The target is a phage protein from Bacillota.

Target sequence: MELTLNIYDHAVITKVYKAETYEIKFGTIEDLLEVLDIEKMNDEMELAKMVLQILPKVKPFLKDVFPGLTDEELRNTRIKEMVQVFIELFKYSVDEIKSIGTGEKN

Starting minibinder sequence: LSPRARIAIPLATFIALAARALLIILAEQIREKAEKAGEEEREEVREDIREYRRMERELSDTPREFVRVVRALQ

Folding the sequences together gives this model.
Amino acid sequence: MELTLNIYDHAVITKVYKAETYEIKFGTIEDLLEVLDIEKMNDEMELAKMVLQILPKVKPFLKDVFPGLTDEELRNTRIKEMVQVFIELFKYSVDEIKSIGTGEKN
Amino acid sequence: LSPRARIAIPLATFIALAARALLIILAEQIREKAEKAGEEEREEVREDIREYRRMERELSDTPREFVRVVRALQ
């Protein structure tokens, strides 16, 4: 997996972050377990509640994925491109979970 | 559940939710742009809507697959 995040000044890309892997702190995972319910992901109202609960954790997570990323640089990203970054992360994470279950590791 | 799955499942759930939050923000950004659009901006707005719908489909189909995969592990 290779993720790319572009930093802009107006219409010009001034910096590009790339990431192939990431590590998440154990305490963050514990906090997520308390508020996340995978069975509720298809319920729009419950999804909205969970979104509000995880929103403060999005910025710290991005700084773990892209070391050196600053708050000022985050203000200079494009939302459409950020959505794509998270879609790619999600696809990769589902594939990793599938590999645990399918025995591809044999 | 294996130790990898105990970490990977909550992380994947968080990533999906973060993507949904960003998609909501993107939808509002597109809606505001569409309200202000003149003739010159209309094609750009149509392209934005098409891309938004592609992302929406990915975030609808993939979570359904994700839930199915998680249930199979249990």
């Amino acid at each position: 997996m290779e993720l790319t995040l572009n930093i802009y000044d107006h219409a010009v890309i001034t910096k590009v972050y790339k990431a192939e892997t990431y590590e998440i702190k154990f305490g963050t995972i514990e906090d997520l377990l308390e508020v996340l319910d995978i069975e509720k992901m298809n319920d729009e109202m419950e999804l909205a509640k969970m979104v509000l609960q995880i929103l403060p954790k999005v910025k710290p997570f991005l700084k773990d994925v892209f070391p050196g990323l600053t708050d000022e640089e985050l203000r200079n990203t494009r939302i459409k491109e950020m959505v794509q970054v998270f879609i790619e992360l999600f696809k990769y994470s589902v594939d990793e979970i599938k590999s645990i279950g399918t025995g591809e590791k044999n | 559940l294996s130790p990898r799955a105990r970490i990977a499942i909550p992380l994947a759930t968080f990533i999906a939710l973060a993507a949904r939050a960003l998609l909501i923000i993107l939808a509002e950004q597109i809606r505001e742009k569409a309200e202000k659009a003149g003739e010159e901006e209309r094609e750009e707005v149509r392209e934005d809507i098409r891309e938004y719908r592609r992302m929406e489909r990915e975030l609808s189909d993939t979570p359904r697959e994700f839930v199915r995969v998680v249930r199979a592990l249990q």

All structures and binding outcomes here are computed predictions, and none comes from an experiment.

The edit F to L at position 14, in the binder's first helix, is likely a setback for predicted binding. F14 lies against target L32, I54, K57, V58 and F61, a largely hydrophobic patch. Leucine keeps L32, I54 and F61 but no longer reaches K57 or V58, so it probably fills the site less well than the ring. Binder L73 picks up target I100, which does not make up the difference, and the starting design remains the parent sequence.

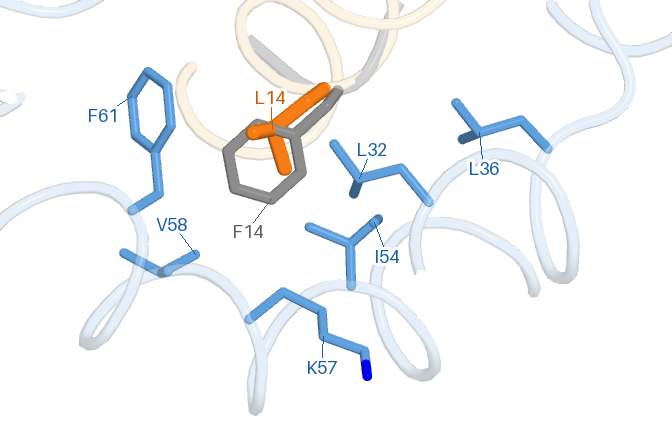
F to L at binder position 14, with the old side chain gray, the new one orange, and target L32, L36, I54, K57, V58 and F61 blue. Each close-up shows one of several predicted models, with close polar atoms joined by dashes; the text goes by what most predictions agree on, which may be fewer bonds.

The variant with R to T at position 54, in the second helix, is predicted to bind much like the parent sequence. R54 hydrogen bonds to target Q84, whereas the short threonine finds no lasting partner. Elsewhere, binder R4 gains a hydrogen bond to target S99, so the lost bond may be either offset or worth little. R54 stays.

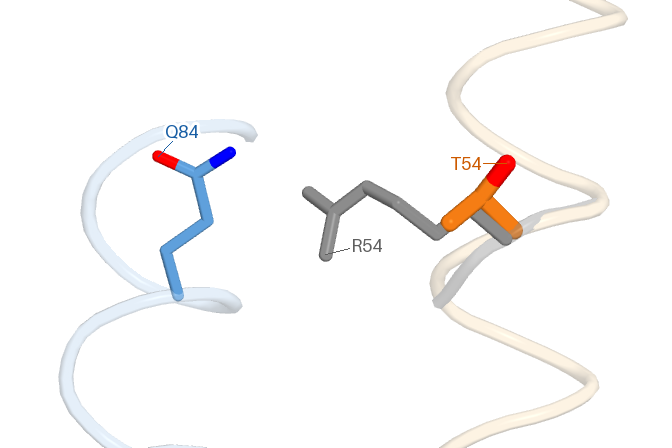
R to T at binder position 54, beside target Q84.

After P to F at position 63, in the second helix, the modelled interface is plausibly more stable. Both residues touch target F90, and binder L59 now joins them there. Binder L73 also gains target I100, while binder L11 and E65 lose their packing against target Y22 and K98, respectively. Phenylalanine offers more hydrophobic surface and restores the backbone NH that proline lacks, so better packing and a more regular helix could both contribute. F63 is carried into the parent sequence.

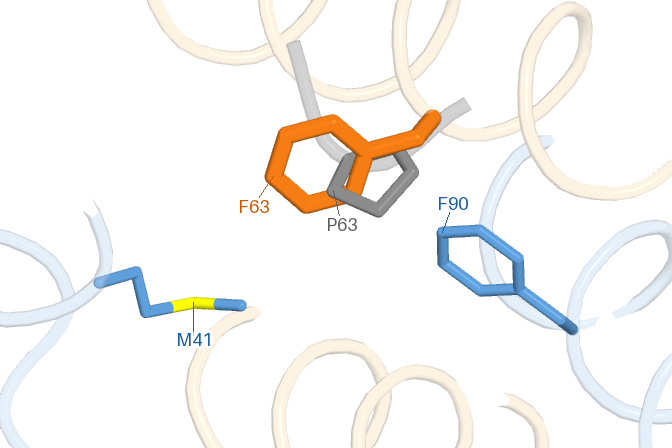
P to F at binder position 63, with target M41 and F90.

Changing F to Y at position 14 is likely a step back in computed binding. Tyrosine retains target L32, I54, K57 and F61 and adds a hydrogen bond to the K57 backbone, but it loses V58. Burying a hydroxyl in this greasy site may cost more than the bond returns. Leucine also lost V58, which suggests that phenylalanine has a fit neither replacement reproduces. F14 is retained.

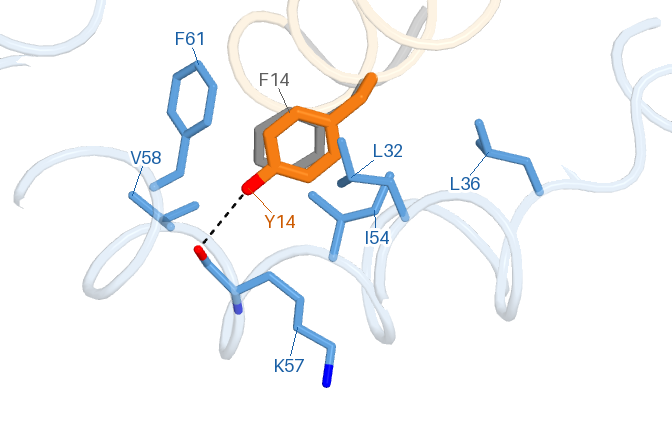
F to Y at binder position 14, among target L32, L36, I54, K57, V58 and F61.

The variant with E to F at position 65, in the second helix, is expected to bind about as well as the parent sequence. A salt bridge to target K98 gives way to a hydrophobic contact with target V94, and binder L73 leaves target I100. This looks like an even trade, and the edit is not kept.

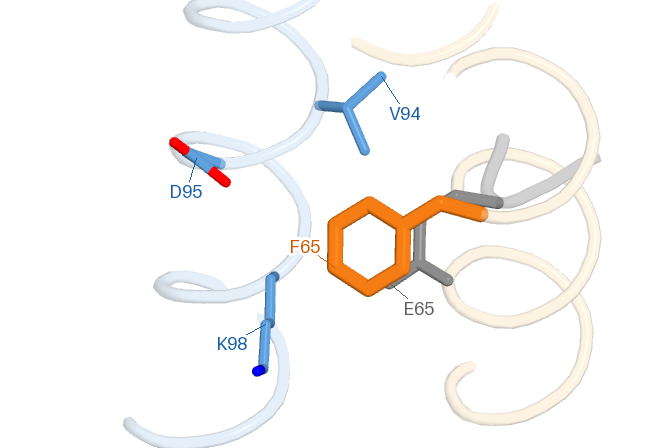
E to F at binder position 65, near target V94, D95 and K98.

With M to L at position 55, also in the second helix, the predicted interface is plausibly as stable as before. Leucine preserves methionine's contacts with target V83 and I87 and adds Q84, while the salt bridge from binder E51 to target K80 disappears. Either aliphatic side chain seems able to cover this stretch of target helix. The parent sequence keeps M55.

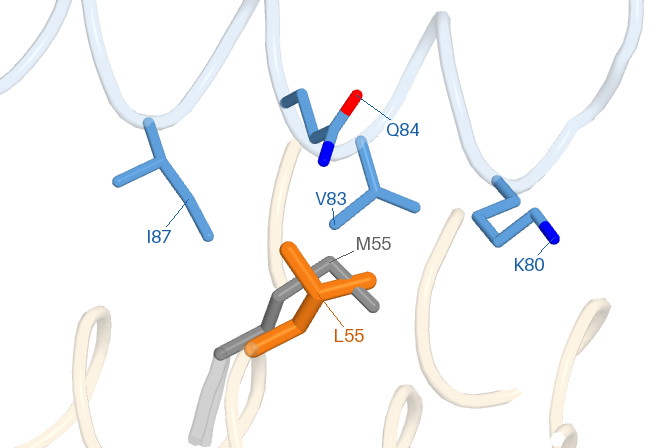
M to L at binder position 55, with target K80, V83, Q84 and I87.

The edit S to N at position 2, in the binder's N-terminal loop, is predicted to be a wash. Serine only grazes target I100, and the longer asparagine rests against it. A polar side chain near a chain end probably gains little from meeting an isoleucine, and S2 stays.

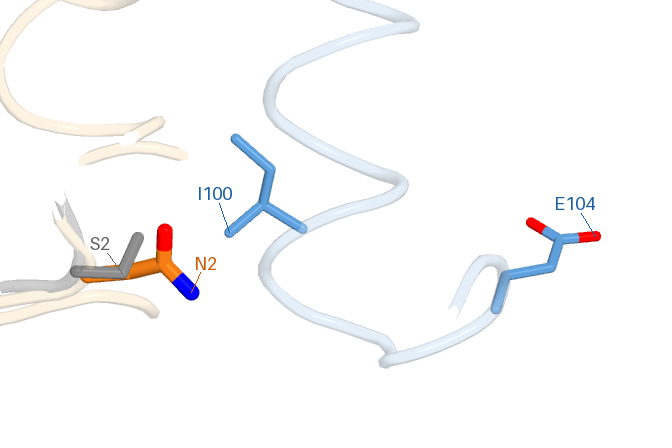
S to N at binder position 2, near target I100 and E104.

The variant with L to I at position 11, in the first helix, is essentially no different from the parent sequence in computed binding. L11 only brushes target Y22, I24, L32 and F61, while isoleucine settles against Y22 and I24. Binder T13, L17 and A21 gain target L36, M50 and V51, respectively, and binder L73 loses target I100. The contacts do not explain why the added packing brings no benefit. This variant is set aside.

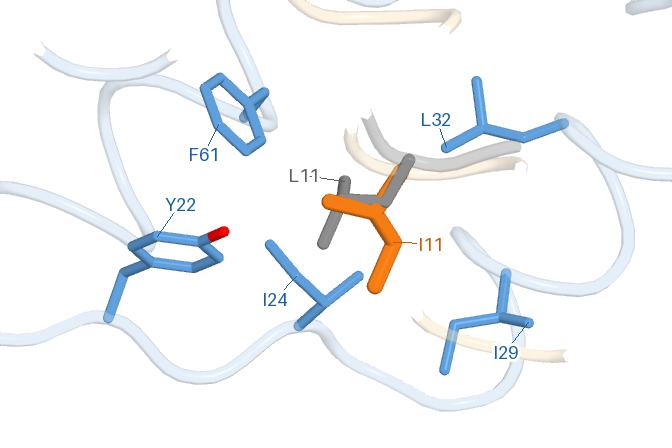
L to I at binder position 11, with target Y22, I24, I29, L32 and F61.

After R to I at position 6, in the first helix, the modelled interface is about as stable as it was. Neither side chain holds a contact with the target, which may be why removing the charge matters so little. Binder L11 gains target Y22 and binder T13 gains target L36, to no evident effect. R6 remains.

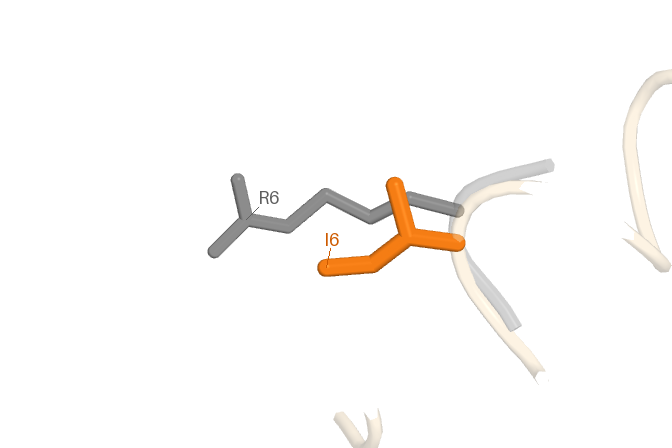
R to I at binder position 6, with no target residue near enough to draw.

Reversing a charge with E to K at position 51, in the second helix, is likely neutral for predicted binding. E51 forms a salt bridge with target K80, and lysine puts a positive charge beside it instead. The hydrogen bond from binder R54 to target Q84 goes too. These contacts would suggest a penalty, but flexible charged side chains can be well screened by water. The parent sequence keeps E51.

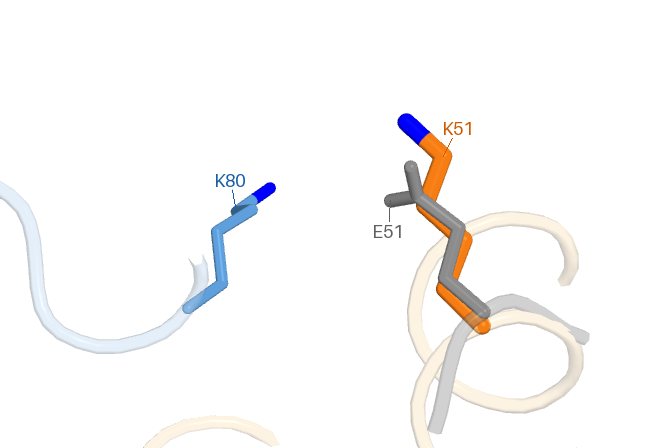
E to K at binder position 51, beside target K80.

The variant with I to R at position 7, in the first helix, is predicted to be a stronger binder than the parent sequence. I7 sits against target I29, whereas arginine lies against target F26, and its long stem and flat guanidinium group are well suited to an aromatic neighbour. Binder L11 and F14 take over target I29, and binder L17 gains target M50, although binder L73 loses target I100. The benefit may therefore come partly from better seating along the helix. R7 joins F63 in the parent sequence.

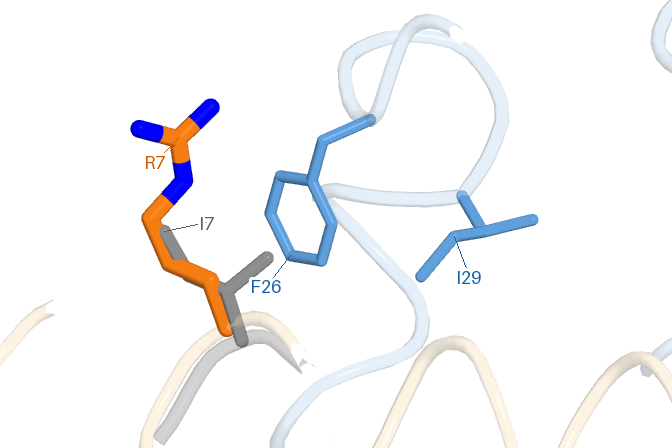
I to R at binder position 7, with target F26 and I29.

With A to L at position 5, in the first helix, the computed interface is plausibly no more or less stable. Alanine hardly reaches target I100, while leucine meets both I97 and I100. Salt bridges also appear from binder R7 to target E30 and from binder R71 to target E39. However, binder I15 loses target F61 and binder V69 loses target I97, so gains and losses may cancel. The edit is dropped.

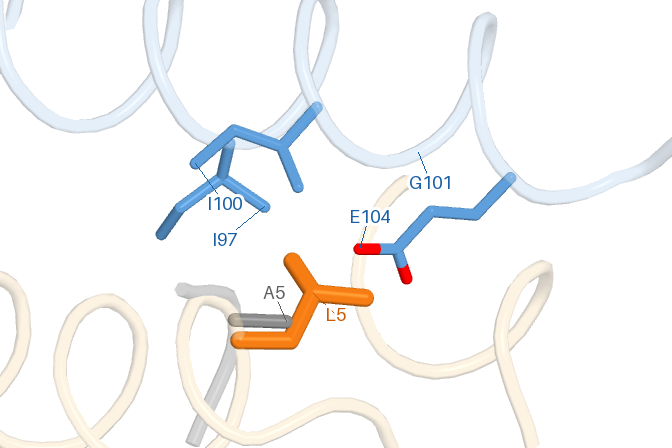
A to L at binder position 5, near target I97, I100, G101 and E104.

The edit L to M at position 23, further along the first helix, is expected to be a wash. Both side chains lean on target V83, and binder A19 slips off target F86. Methionine seems to do the same hydrophobic job as leucine, and L23 stays.

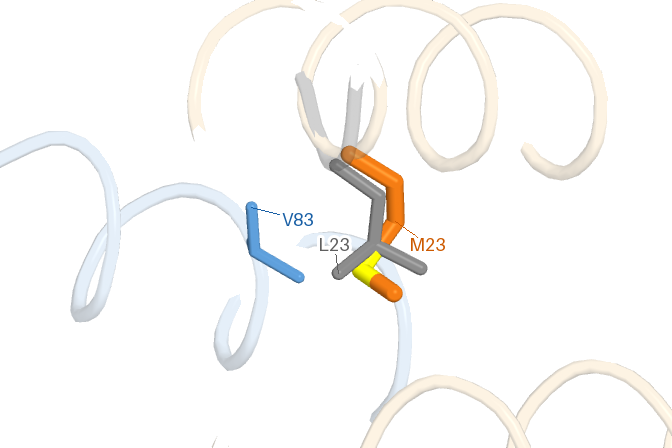
L to M at binder position 23, beside target V83.

The variant with Q to K at position 29, in the first helix, roughly matches the parent sequence in predicted binding. Lysine, like glutamine, only skims target I79, so the new charge apparently has nothing to work with. Elsewhere, binder R7 exchanges target F26 for a salt bridge to target E30, and binder I15 and L22 lose target F61 and V83, respectively. The edit is not adopted.

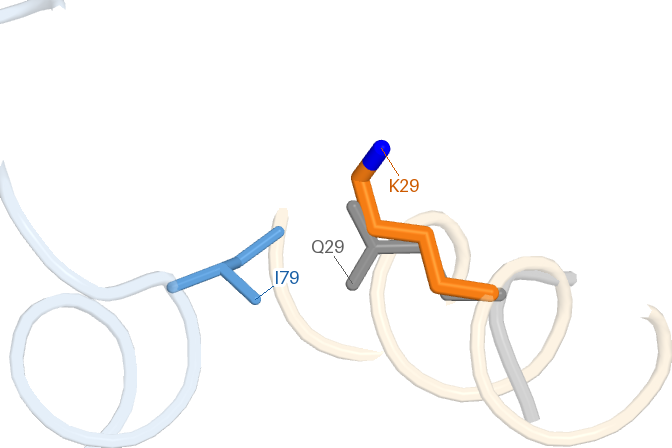
Q to K at binder position 29, beside target I79.

After Q to E at position 29, the modelled interface is plausibly as stable as before. Glutamate makes firmer contact with target I79 than glutamine does, but an isoleucine offers its carboxylate no partner. Neutral, positive and negative side chains fare alike, suggesting a peripheral position. Q29 remains.

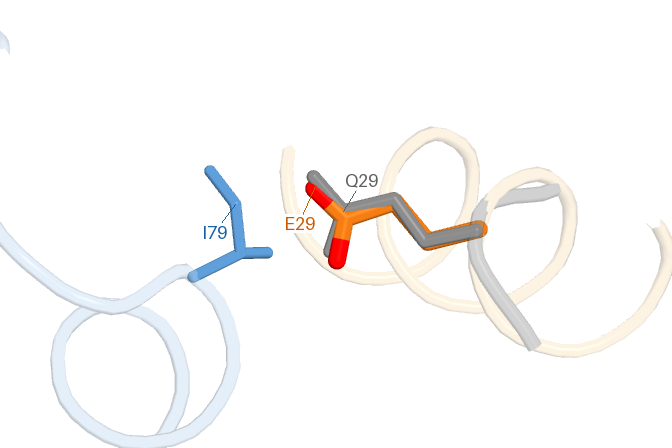
Q to E at binder position 29, beside target I79.

The edit L to I at position 11, now made in the parent sequence containing R7, is likely an improvement in predicted binding. L11 here touches target I29, whereas isoleucine engages target F26 and L33. Binder R7 moves from target F26 to a salt bridge with target E30, and binder I15 loses target F61. That bridge also appeared in neutral variants, so it is unlikely to explain the gain alone. The same edit made no difference with I7 one helical turn away, which suggests cooperation: I11 covers the hydrophobic surface while R7 pairs with the acid. I11 is carried forward.

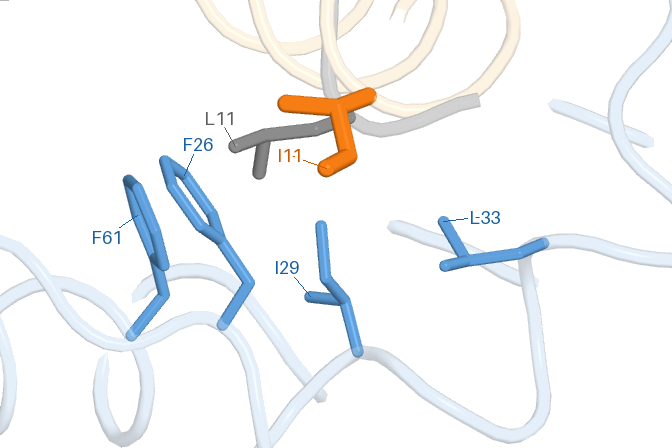
L to I at binder position 11, with target F26, I29, L33 and F61.

The best design combines P to F at position 63, I to R at position 7 and L to I at position 11. It is predicted to be a far better binder than the starting design, and its interface is modelled with confidence.

Final sequence: LSPRARRAIPIATFIALAARALLIILAEQIREKAEKAGEEEREEVREDIREYRRMERELSDTFREFVRVVRALQ

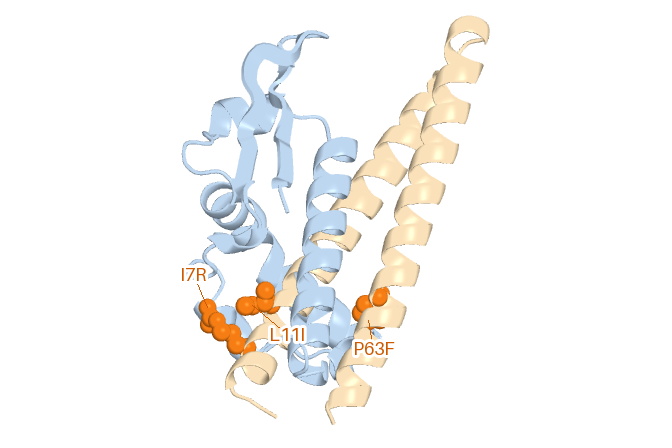
The whole final complex, with the target pale blue, the binder pale orange, and the edited side chains R7, I11 and F63 as orange spheres.

For this target, the predictions favor a closely fitted hydrophobic face spread over both binder helices. On the first, position 14 is best served by phenylalanine, set among target I29, L32, I54, K57, V58 and F61. Arginine at 7 and isoleucine at 11 are favored together, bridging to target E30 and covering target F26 and L33. On the second helix, phenylalanine is preferred to proline at 63, against target M41 and F90. Binder I15, L22, L59 and F66 extend the nonpolar face over target F86, I87, F90 and I97, although no edit tests them.

The predictions argue against replacing binder F14 with the smaller leucine or the more polar tyrosine. They are largely indifferent to the edits tried at binder positions 2, 5, 6, 29, 51, 54 and 65, and to exchanging leucine and methionine at 23 and 55. An extra contact or salt bridge is no guarantee of a gain, and what they appear to favor most is side chains shaped to the target's hydrophobic patches.